The target is a Thoeris anti-defense 2-like domain-containing protein from Enterocloster.

Target sequence: MIFKEAYEALKQGADIKRPSWKGFWRKEDETIVMYCKDGSKVPFMETECIFVDIDHMMADDWEIVDWDSITGLDVSTFTFGEAISRMKRGERVARKGWNGRNQYIQLATNISYIDADGNAVNVEHEAIGNKAIAFVGTSGVQMGWLASQADMLAEDWVLVE

Starting binder: NNERLEELFYKLLYGSEGDEDYARVERELLDEIERRFGKEYTAEAQEIVKRAFYRVMRRLMRQ

The two are predicted to dock like this:
């Protein structure tokens, strides 16, 4: 198919490739992310040579990836930008090296609490800033998870569950 | 300015109809790139083209 058709499929959640590629292109965080054969995940703005990418767009042999036929690529992981988008959709995410389904982050909304005097605060959930990223771990929940630079630059984010 | 380049990227990704129209857009895009940057694809040229494509791509993905 021509690239216009492949791009429409990509916008709808398909992964696209040229026949000879081991890698593919995927929509993540409102951009194209290139999943390279060496396992690297390169957002389109970070491409090494845009003119090579444009040359690929001139091809008419684009195809939709058949996941039943693909082996040896780690396709379950994504960038931090996609992790944020996933959390905004109510999904749980983690670094691949975390303790899997026992540790994750998610977007918390409708936050209320009991203060030191026993009063319930923000029960109507109308306060500005009534959202936080919560870290759920083995010892409980940390409201207001702090991303490190390593977390923000990581490409090993996965869905939990 | 990048108006022509962005227009051609928009047509490439969304606005063109039929095989002849699409092939014309591809040719015009390659011609516009050669017109602005010649045969030397410098880092500056890459950044300009990359930014133009990114603006169009991101806008279309938000729709």
């Amino acid at each position: 198919m021509i690239f216009k058709e492949a791009y429409e499929a990509l916008k709808q959640g398909a992964d696209i490739k040229r026949p000879s590629w081991k890698g593919f292109w995927r929509k993540e965080d409102e951009t194209i992310v290139m999943y390279c054969k060496d396992g690297s995940k390169v957002p389109f703005m970070e491409t090494e040579c845009i003119f090579v990418d444009i040359d690929h767009m001139m091809a008419d042999d684009w195809e939709i990836v058949d996941w039943d036929s693909i082996t040896g690529l780690d396709v379950s992981t994504f960038t931090f930008g996609e992790a944020i988008s996933r959390m905004k959709r109510g999904e749980r995410v983690a670094r691949k090296g975390w303790n899997g389904r026992n540790q994750y982050i998610q977007l918390a909304t409708n936050i209320s609490y009991i203060d030191a005097d026993g009063n319930a605060v923000n029960v109507e959930h109308e306060a500005i800033g009534n959202k936080a990223i919560a870290f759920v771990g083995t010892s409980g929940v940390q409201m207001g998870w702090l991303a490190s630079q390593a977390d923000m630059l990581a490409e090993d984010w996965v869905l939990v569950e | 300015n990048n108006e022509r380049l962005e227009e051609l990227f928009y047509k490439l990704l969304y606005g063109s109809e039929g095989d002849e129209d699409y092939a014309r857009v591809e040719r015009e895009l390659l011609d516009e790139i050669e017109r602005r940057f010649g045969k030397e694809y410098t880092a500056e040229a890459q950044e300009i083209v990359k930014r133009a494509f990114y603006r169009v791509m991101r806008r279309l993905m938000r729709q």

All structures and binding effects described here are computed predictions, and none has been measured.

What happens when the binder changes Gly15 to Leu and Leu60 to Glu? The result is a large predicted loss, with no reliable bound structure. Loop residue Gly15 only grazed the target's Lys4, while Leu60, in helix 3, hydrogen-bonded through its backbone to the target's Lys11. Leucine may strain a loop suited to glycine, but the changes cannot be separated. The starting binder remains the working design.

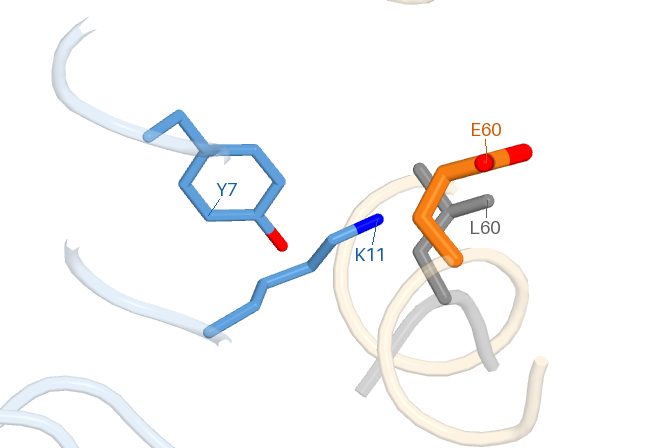
Leu60 to Glu near the target's Tyr7 and Lys11, with the old side chain gray, the new one orange and target residues blue. Here and below, any dashes link polar atoms that lie close in one sampled model; only those that persist from model to model count as bonds in the text.

How does a mutant with Tyr22 to Ile and Ile33 to Leu fare? It earns a predicted gain and becomes the working design. Both changes lie in helix 2. Position 22 gives up its packing and hydrogen bond at the target's Ile2 and Lys4, and position 33 keeps the target's Phe51 but leaves Ile54. Binder Leu29 newly reaches the target's Met58, though these contacts hardly explain the gain.

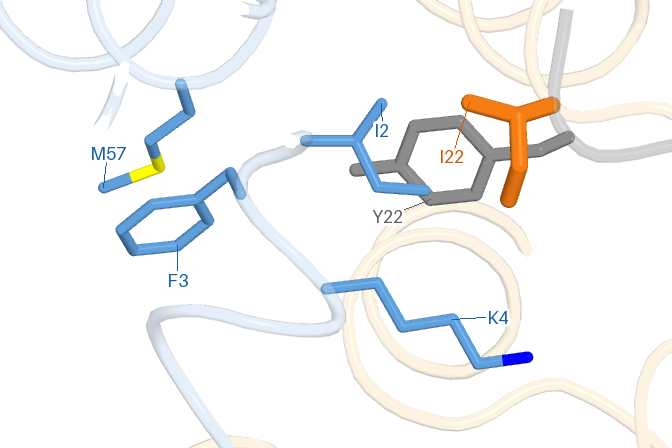
Tyr22 to Ile, with the target's Ile2, Phe3, Lys4 and Met57.

What about Ala45 to Val, Leu60 to Val and Met61 to Tyr, all in helix 3? A large loss is predicted, and the binder has no convincing placement. Ala45 brushed the target's Phe51, Leu60 lay against its Tyr7, and Met61 nestled among its Tyr7, Lys27, Glu30 and Thr31. A rigid ring may fit there less readily than flexible methionine.

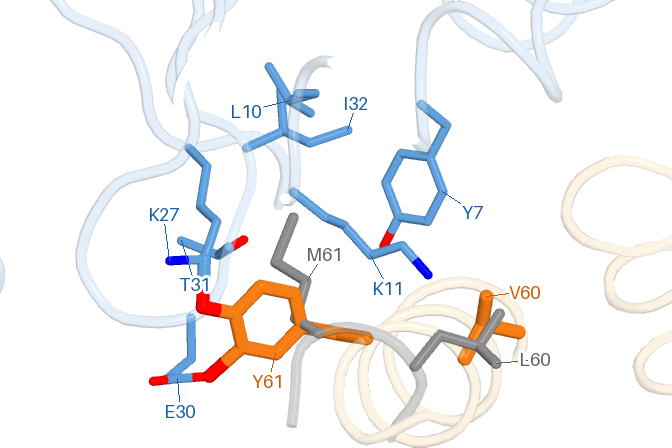
Met61 to Tyr and Leu60 to Val, with target residues including Tyr7, Lys27, Glu30 and Thr31.

What follows from Leu13 to Val, Leu30 to Met and Arg62 to Leu? Predicted binding suffers a large loss, leaving no trustworthy complex. Leu13, in helix 1, covered the target's Phe3 and Tyr7, Leu30 met its Met58, and Arg62 formed a salt bridge with its Glu30. Valine has less reach and leucine has no charge, so either could contribute.

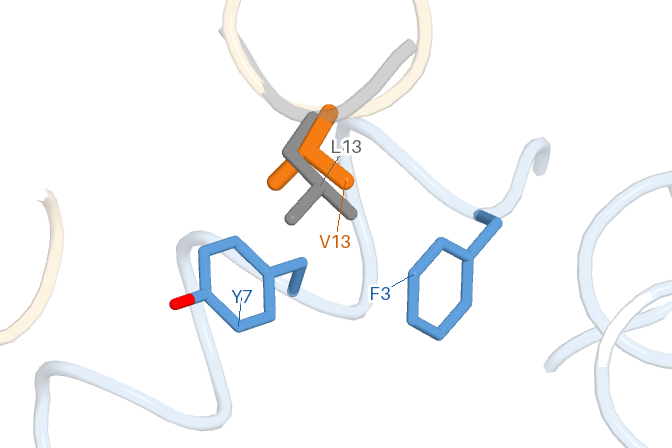
Leu13 to Val beside the target's Phe3 and Tyr7.

Suppose the changes are Tyr41 to Pro, Phe53 to Leu and Leu60 to Ile? They bring a predicted gain, and all are carried forward. Loop residue Pro41 retains the target's Phe51, and Ile60 preserves leucine's contacts. Leu53, in helix 3, keeps the target's Phe44 and Met57 and adds Ile50, perhaps fitting this hydrophobic patch better than a flat ring. Binder Gln63 also gains a backbone hydrogen bond to the target's Lys11.

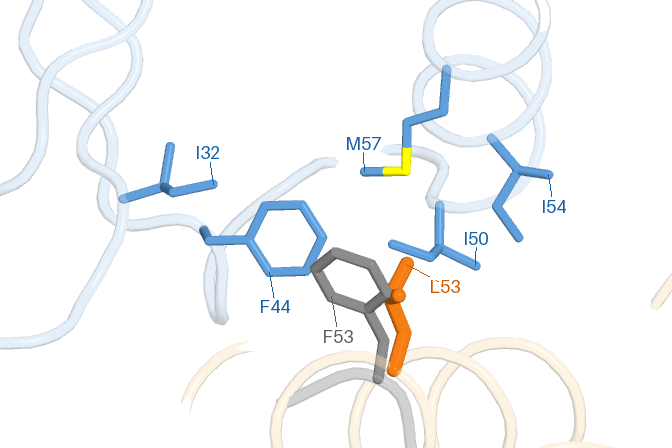
Phe53 to Leu among the target's Ile32, Phe44, Ile50, Ile54 and Met57.

What do Tyr54 to Phe and Ile60 to Thr do? Predicted binding is essentially unchanged, so the working design stays. Phe54 keeps the target's Met45 and adds Thr31, while Thr60 adds a hydrogen bond to its Tyr7. These may be offset as binder Leu53 leaves the target's Ile50 and Gln63 loses its bond to the target's Lys11.

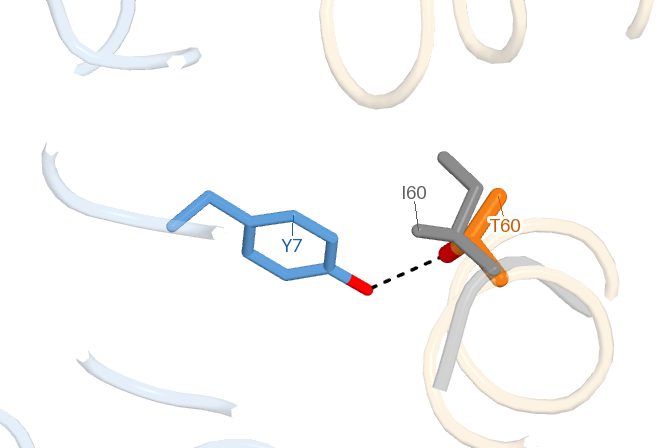
Ile60 to Thr beside the target's Tyr7.

How does the binder respond to Glu26 to Met, Leu29 to Phe, Arg51 to Met and Arg62 to Met? It takes a large predicted loss and cannot be docked with confidence. Glu26 and Leu29 rested on the target's Met58, Arg51 lay on its Met45, and Arg62 paired with its Glu30. Removing that charge pair or crowding Met58 could be responsible.

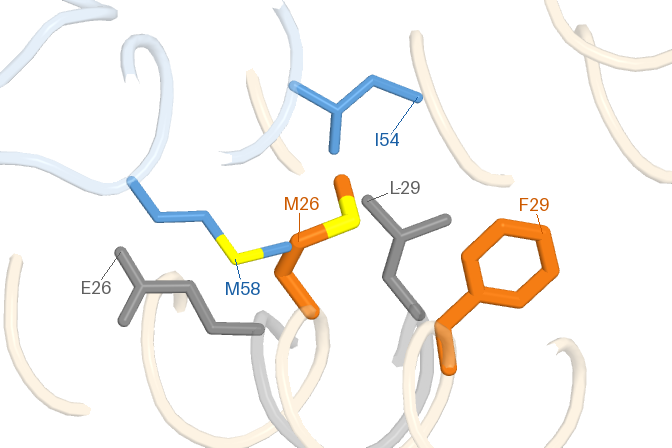
Leu29 to Phe and Glu26 to Met near the target's Ile54 and Met58, with the mutant overlaid on the earlier design's pose.

What is the effect of Leu13 to Met and Tyr14 to His? The prediction shows no real difference, and neither is kept. Met13 holds the target's Phe3 and Tyr7 and extends to its Met57, whereas His14 lacks tyrosine's backbone hydrogen bond to the target's Lys4. Position 13 appears to tolerate another flexible, greasy side chain.

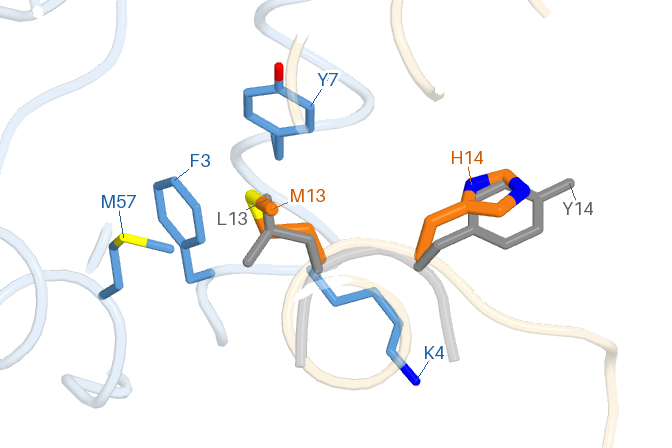
Leu13 to Met and Tyr14 to His, with the target's Phe3, Lys4, Tyr7 and Met57.

What comes of Glu26 to Phe, Pro41 to Trp, Met61 to Leu and Arg62 to Gly? The predicted loss is large, with no dependable binding arrangement. Big rings replace residues that touched the target's Met58 and Phe51. Meanwhile, the end of helix 3 loses both the methionine beside the target's Tyr7 and the arginine paired with its Glu30. No single cause stands out.

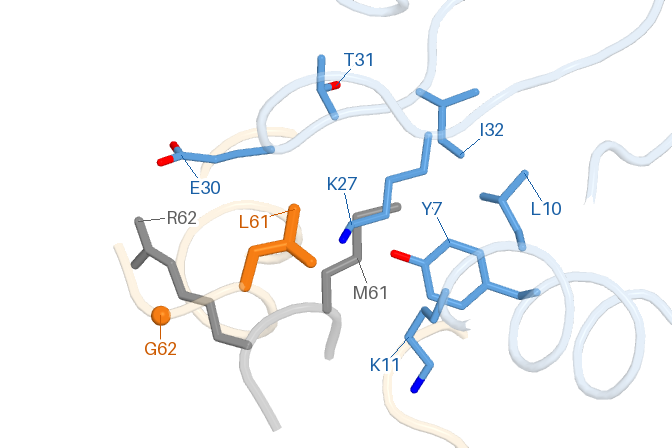
Met61 to Leu and Arg62 to Gly, with target residues including Tyr7, Lys27, Glu30 and Thr31.

And Glu26 to Leu, Gln46 to Trp, Lys50 to Phe and Met61 to Trp? This mutant shows a large predicted loss, its placement uncertain. Gln46 and Lys50, in helix 3, hydrogen-bonded to the backbone of the target's Ile50 and Met45, respectively. Bulky rings are unlikely to reproduce those bonds, and Trp61 may overfill methionine's niche.

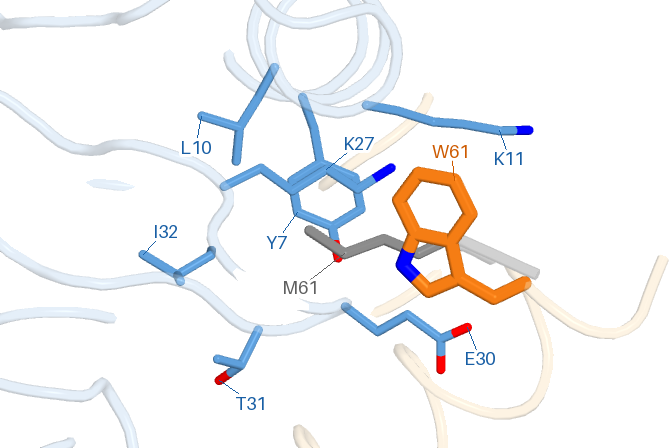
Met61 to Trp near the target's Tyr7, Lys27, Glu30 and Thr31, with the mutant overlaid on the earlier design's pose.

Where do Gln46 to Tyr and Arg51 to Tyr lead? They lead to a large predicted loss. Tyr46 still leans on the target's Ile50 and Phe51, but loses Cys49 and the hydrogen bond to Ile50's backbone. Tyr51 scarcely reaches the target's Met45, where arginine had packed. Ring contact seems a poor substitute for a well-placed polar group.

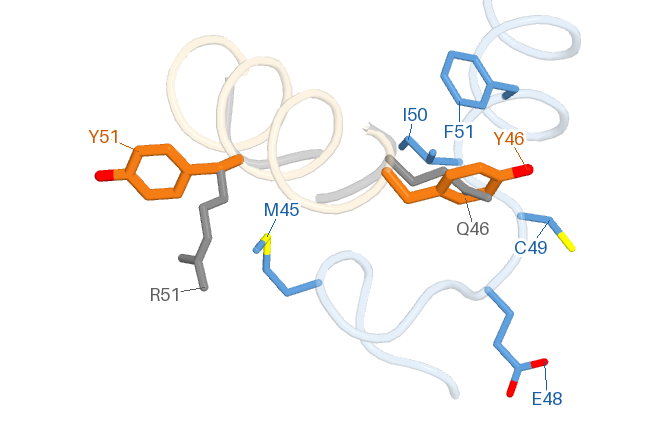
Gln46 to Tyr and Arg51 to Tyr, with the target's Met45, Glu48, Cys49, Ile50 and Phe51.

How do Leu13 to Tyr and Leu33 to Phe compare with the working design? Together they incur a large predicted loss. Tyr13 keeps the target's Phe3 but trades Tyr7 for Met57, and Phe33 adds the target's Ile54 to Phe51. Farther away, binder Arg58 loses a salt bridge to the target's Glu30, and Gln63 its bond to the target's Lys11. The larger rings may shift the whole binder.

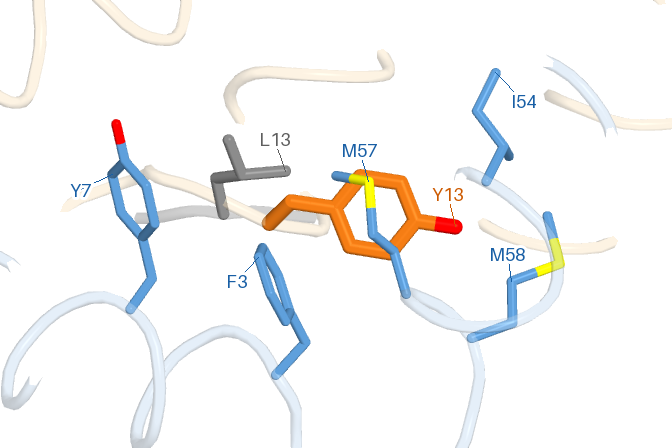
Leu13 to Tyr among the target's Phe3, Tyr7, Ile54, Met57 and Met58.

What if the mutant carries Gln46 to Lys, Lys50 to Met and Met61 to Leu? A large predicted loss follows, without a credible bound structure. Methionine cannot make lysine's side-chain hydrogen bond to the target's Met45 backbone. Lys46 may also miss glutamine's bond to the target's Ile50, and branched Leu61 may fit poorly beside its Tyr7.

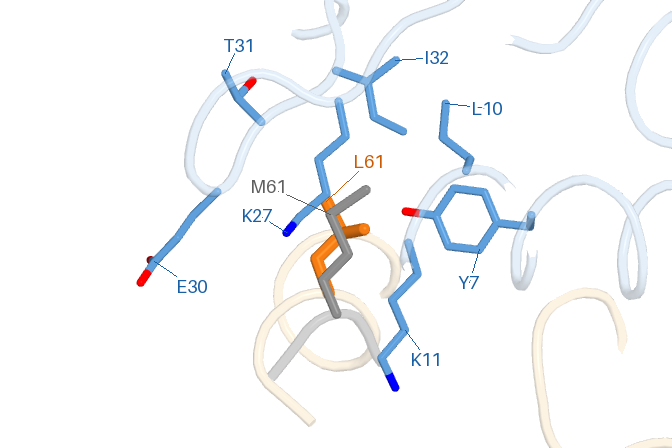
Met61 to Leu, with target residues including Tyr7, Lys27, Glu30 and Thr31.

What results from Ile22 to Tyr, Glu26 to Met, Gln46 to Asn and Arg51 to Val? There is a predicted gain, making this the working design. Unlike isoleucine, the restored Tyr22 packs against the target's Ile2 and Lys4 and hydrogen-bonds to its Phe3 backbone. Met26 offers the target's Met58 a nonpolar partner. Asn46 sheds glutamine's packing yet keeps the bond to the target's Ile50, suggesting that the bond matters more. Val51 only skims the target's Met45. The credit cannot be divided among the changes.

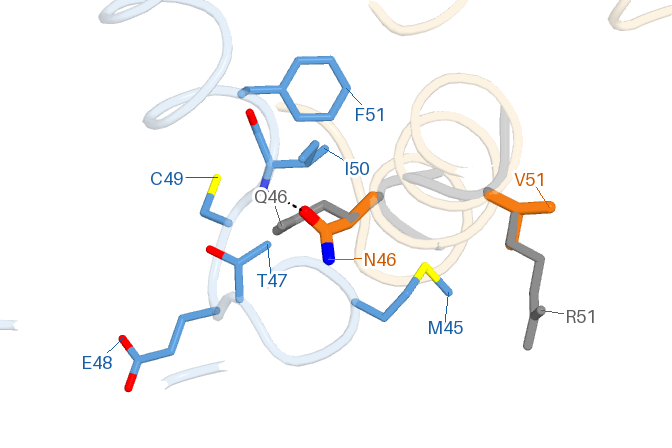
Gln46 to Asn and Arg51 to Val, with target residues including Met45, Cys49, Ile50 and Phe51.

What do Met61 to Gln and Gln63 to Tyr yield? The outcome is a large predicted loss. Neither new residue stays in touch with the target, so methionine's packing around the target's Tyr7 and the terminal backbone bond to its Lys11 both vanish. Binder Tyr14 picks up that Tyr7, apparently without compensating. Glutamine is similar in length to methionine but may be too polar here.

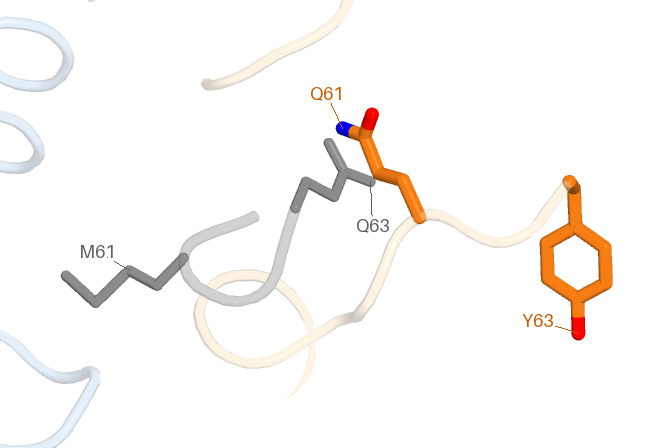
Met61 to Gln and Gln63 to Tyr, with the old binder overlaid on the new pose and no target residue close enough to draw.

How about Leu29 to Phe, Leu30 to Glu, Ala45 to Val and Arg58 to Glu? The mutant registers a large predicted loss. Phe29 gains packing on the target's Ile54 and Met58, and Val45 on its Phe51. However, binder Glu30 puts a charge against that nonpolar Met58, and Glu58 replaces a salt bridge to the target's Glu30 with a like charge. These mismatches plausibly outweigh the added packing.

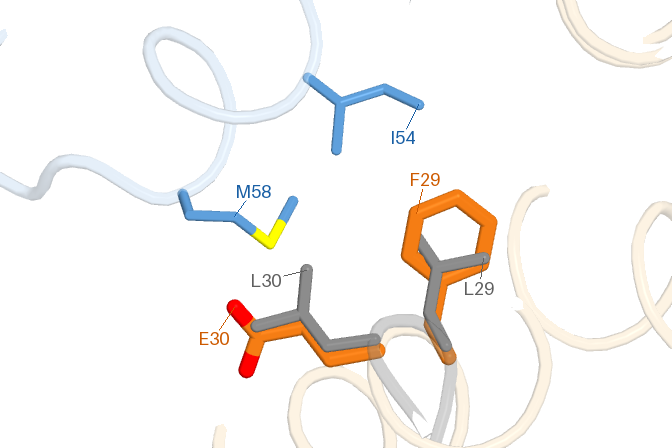
Leu29 to Phe and Leu30 to Glu beside the target's Ile54 and Met58.

The best design overall, a large predicted gain over the start, retains Met26, Leu33, Pro41, Asn46, Val51, Leu53 and Ile60, with Tyr22 restored: NNERLEELFYKLLYGSEGDEDYARVMRELLDELERRFGKEPTAEANEIVKVALYRVMRRIMRQ

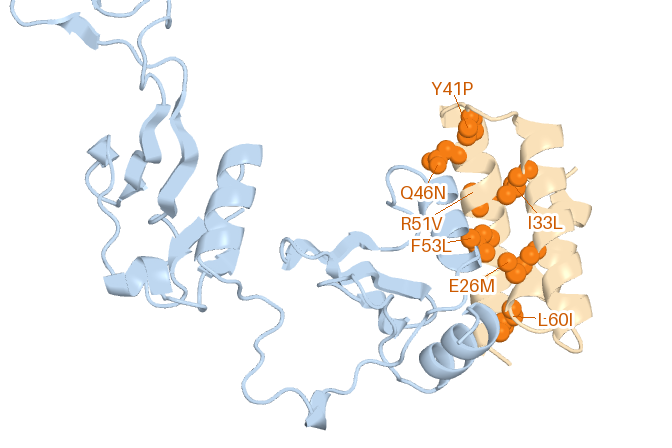
The final complex, with the target pale blue, the binder pale orange and side chains that differ from the start as orange spheres.

The predictions favor mostly aliphatic side chains over this target's hydrophobic surface. Binder Leu13 covers the target's Phe3 and Tyr7, while Leu12, Met26 and Leu30 surround its Met58. Binder Phe9, Leu33, Pro41, Val49, Leu53 and Met57 share the patch formed by the target's Phe44, Ile50, Phe51, Ile54 and Met57. Flexible Met61 is favored beside the target's Tyr7, since every mutant replacing it shows a large predicted loss, although none changes it alone.

The favored polar contacts are a side-chain amide at binder position 46 and lysine at 50, both bonding to target backbone, Tyr22 near the target's N-terminus, and Arg58 opposite its Glu30. Arg62 also seems worth keeping, although it has no steady contact in the final model. The predictions disfavor new bulky rings at binder positions 13, 46, 50 and 61, and acidic residues at 30 and 58, with the caution that each appears only alongside other changes.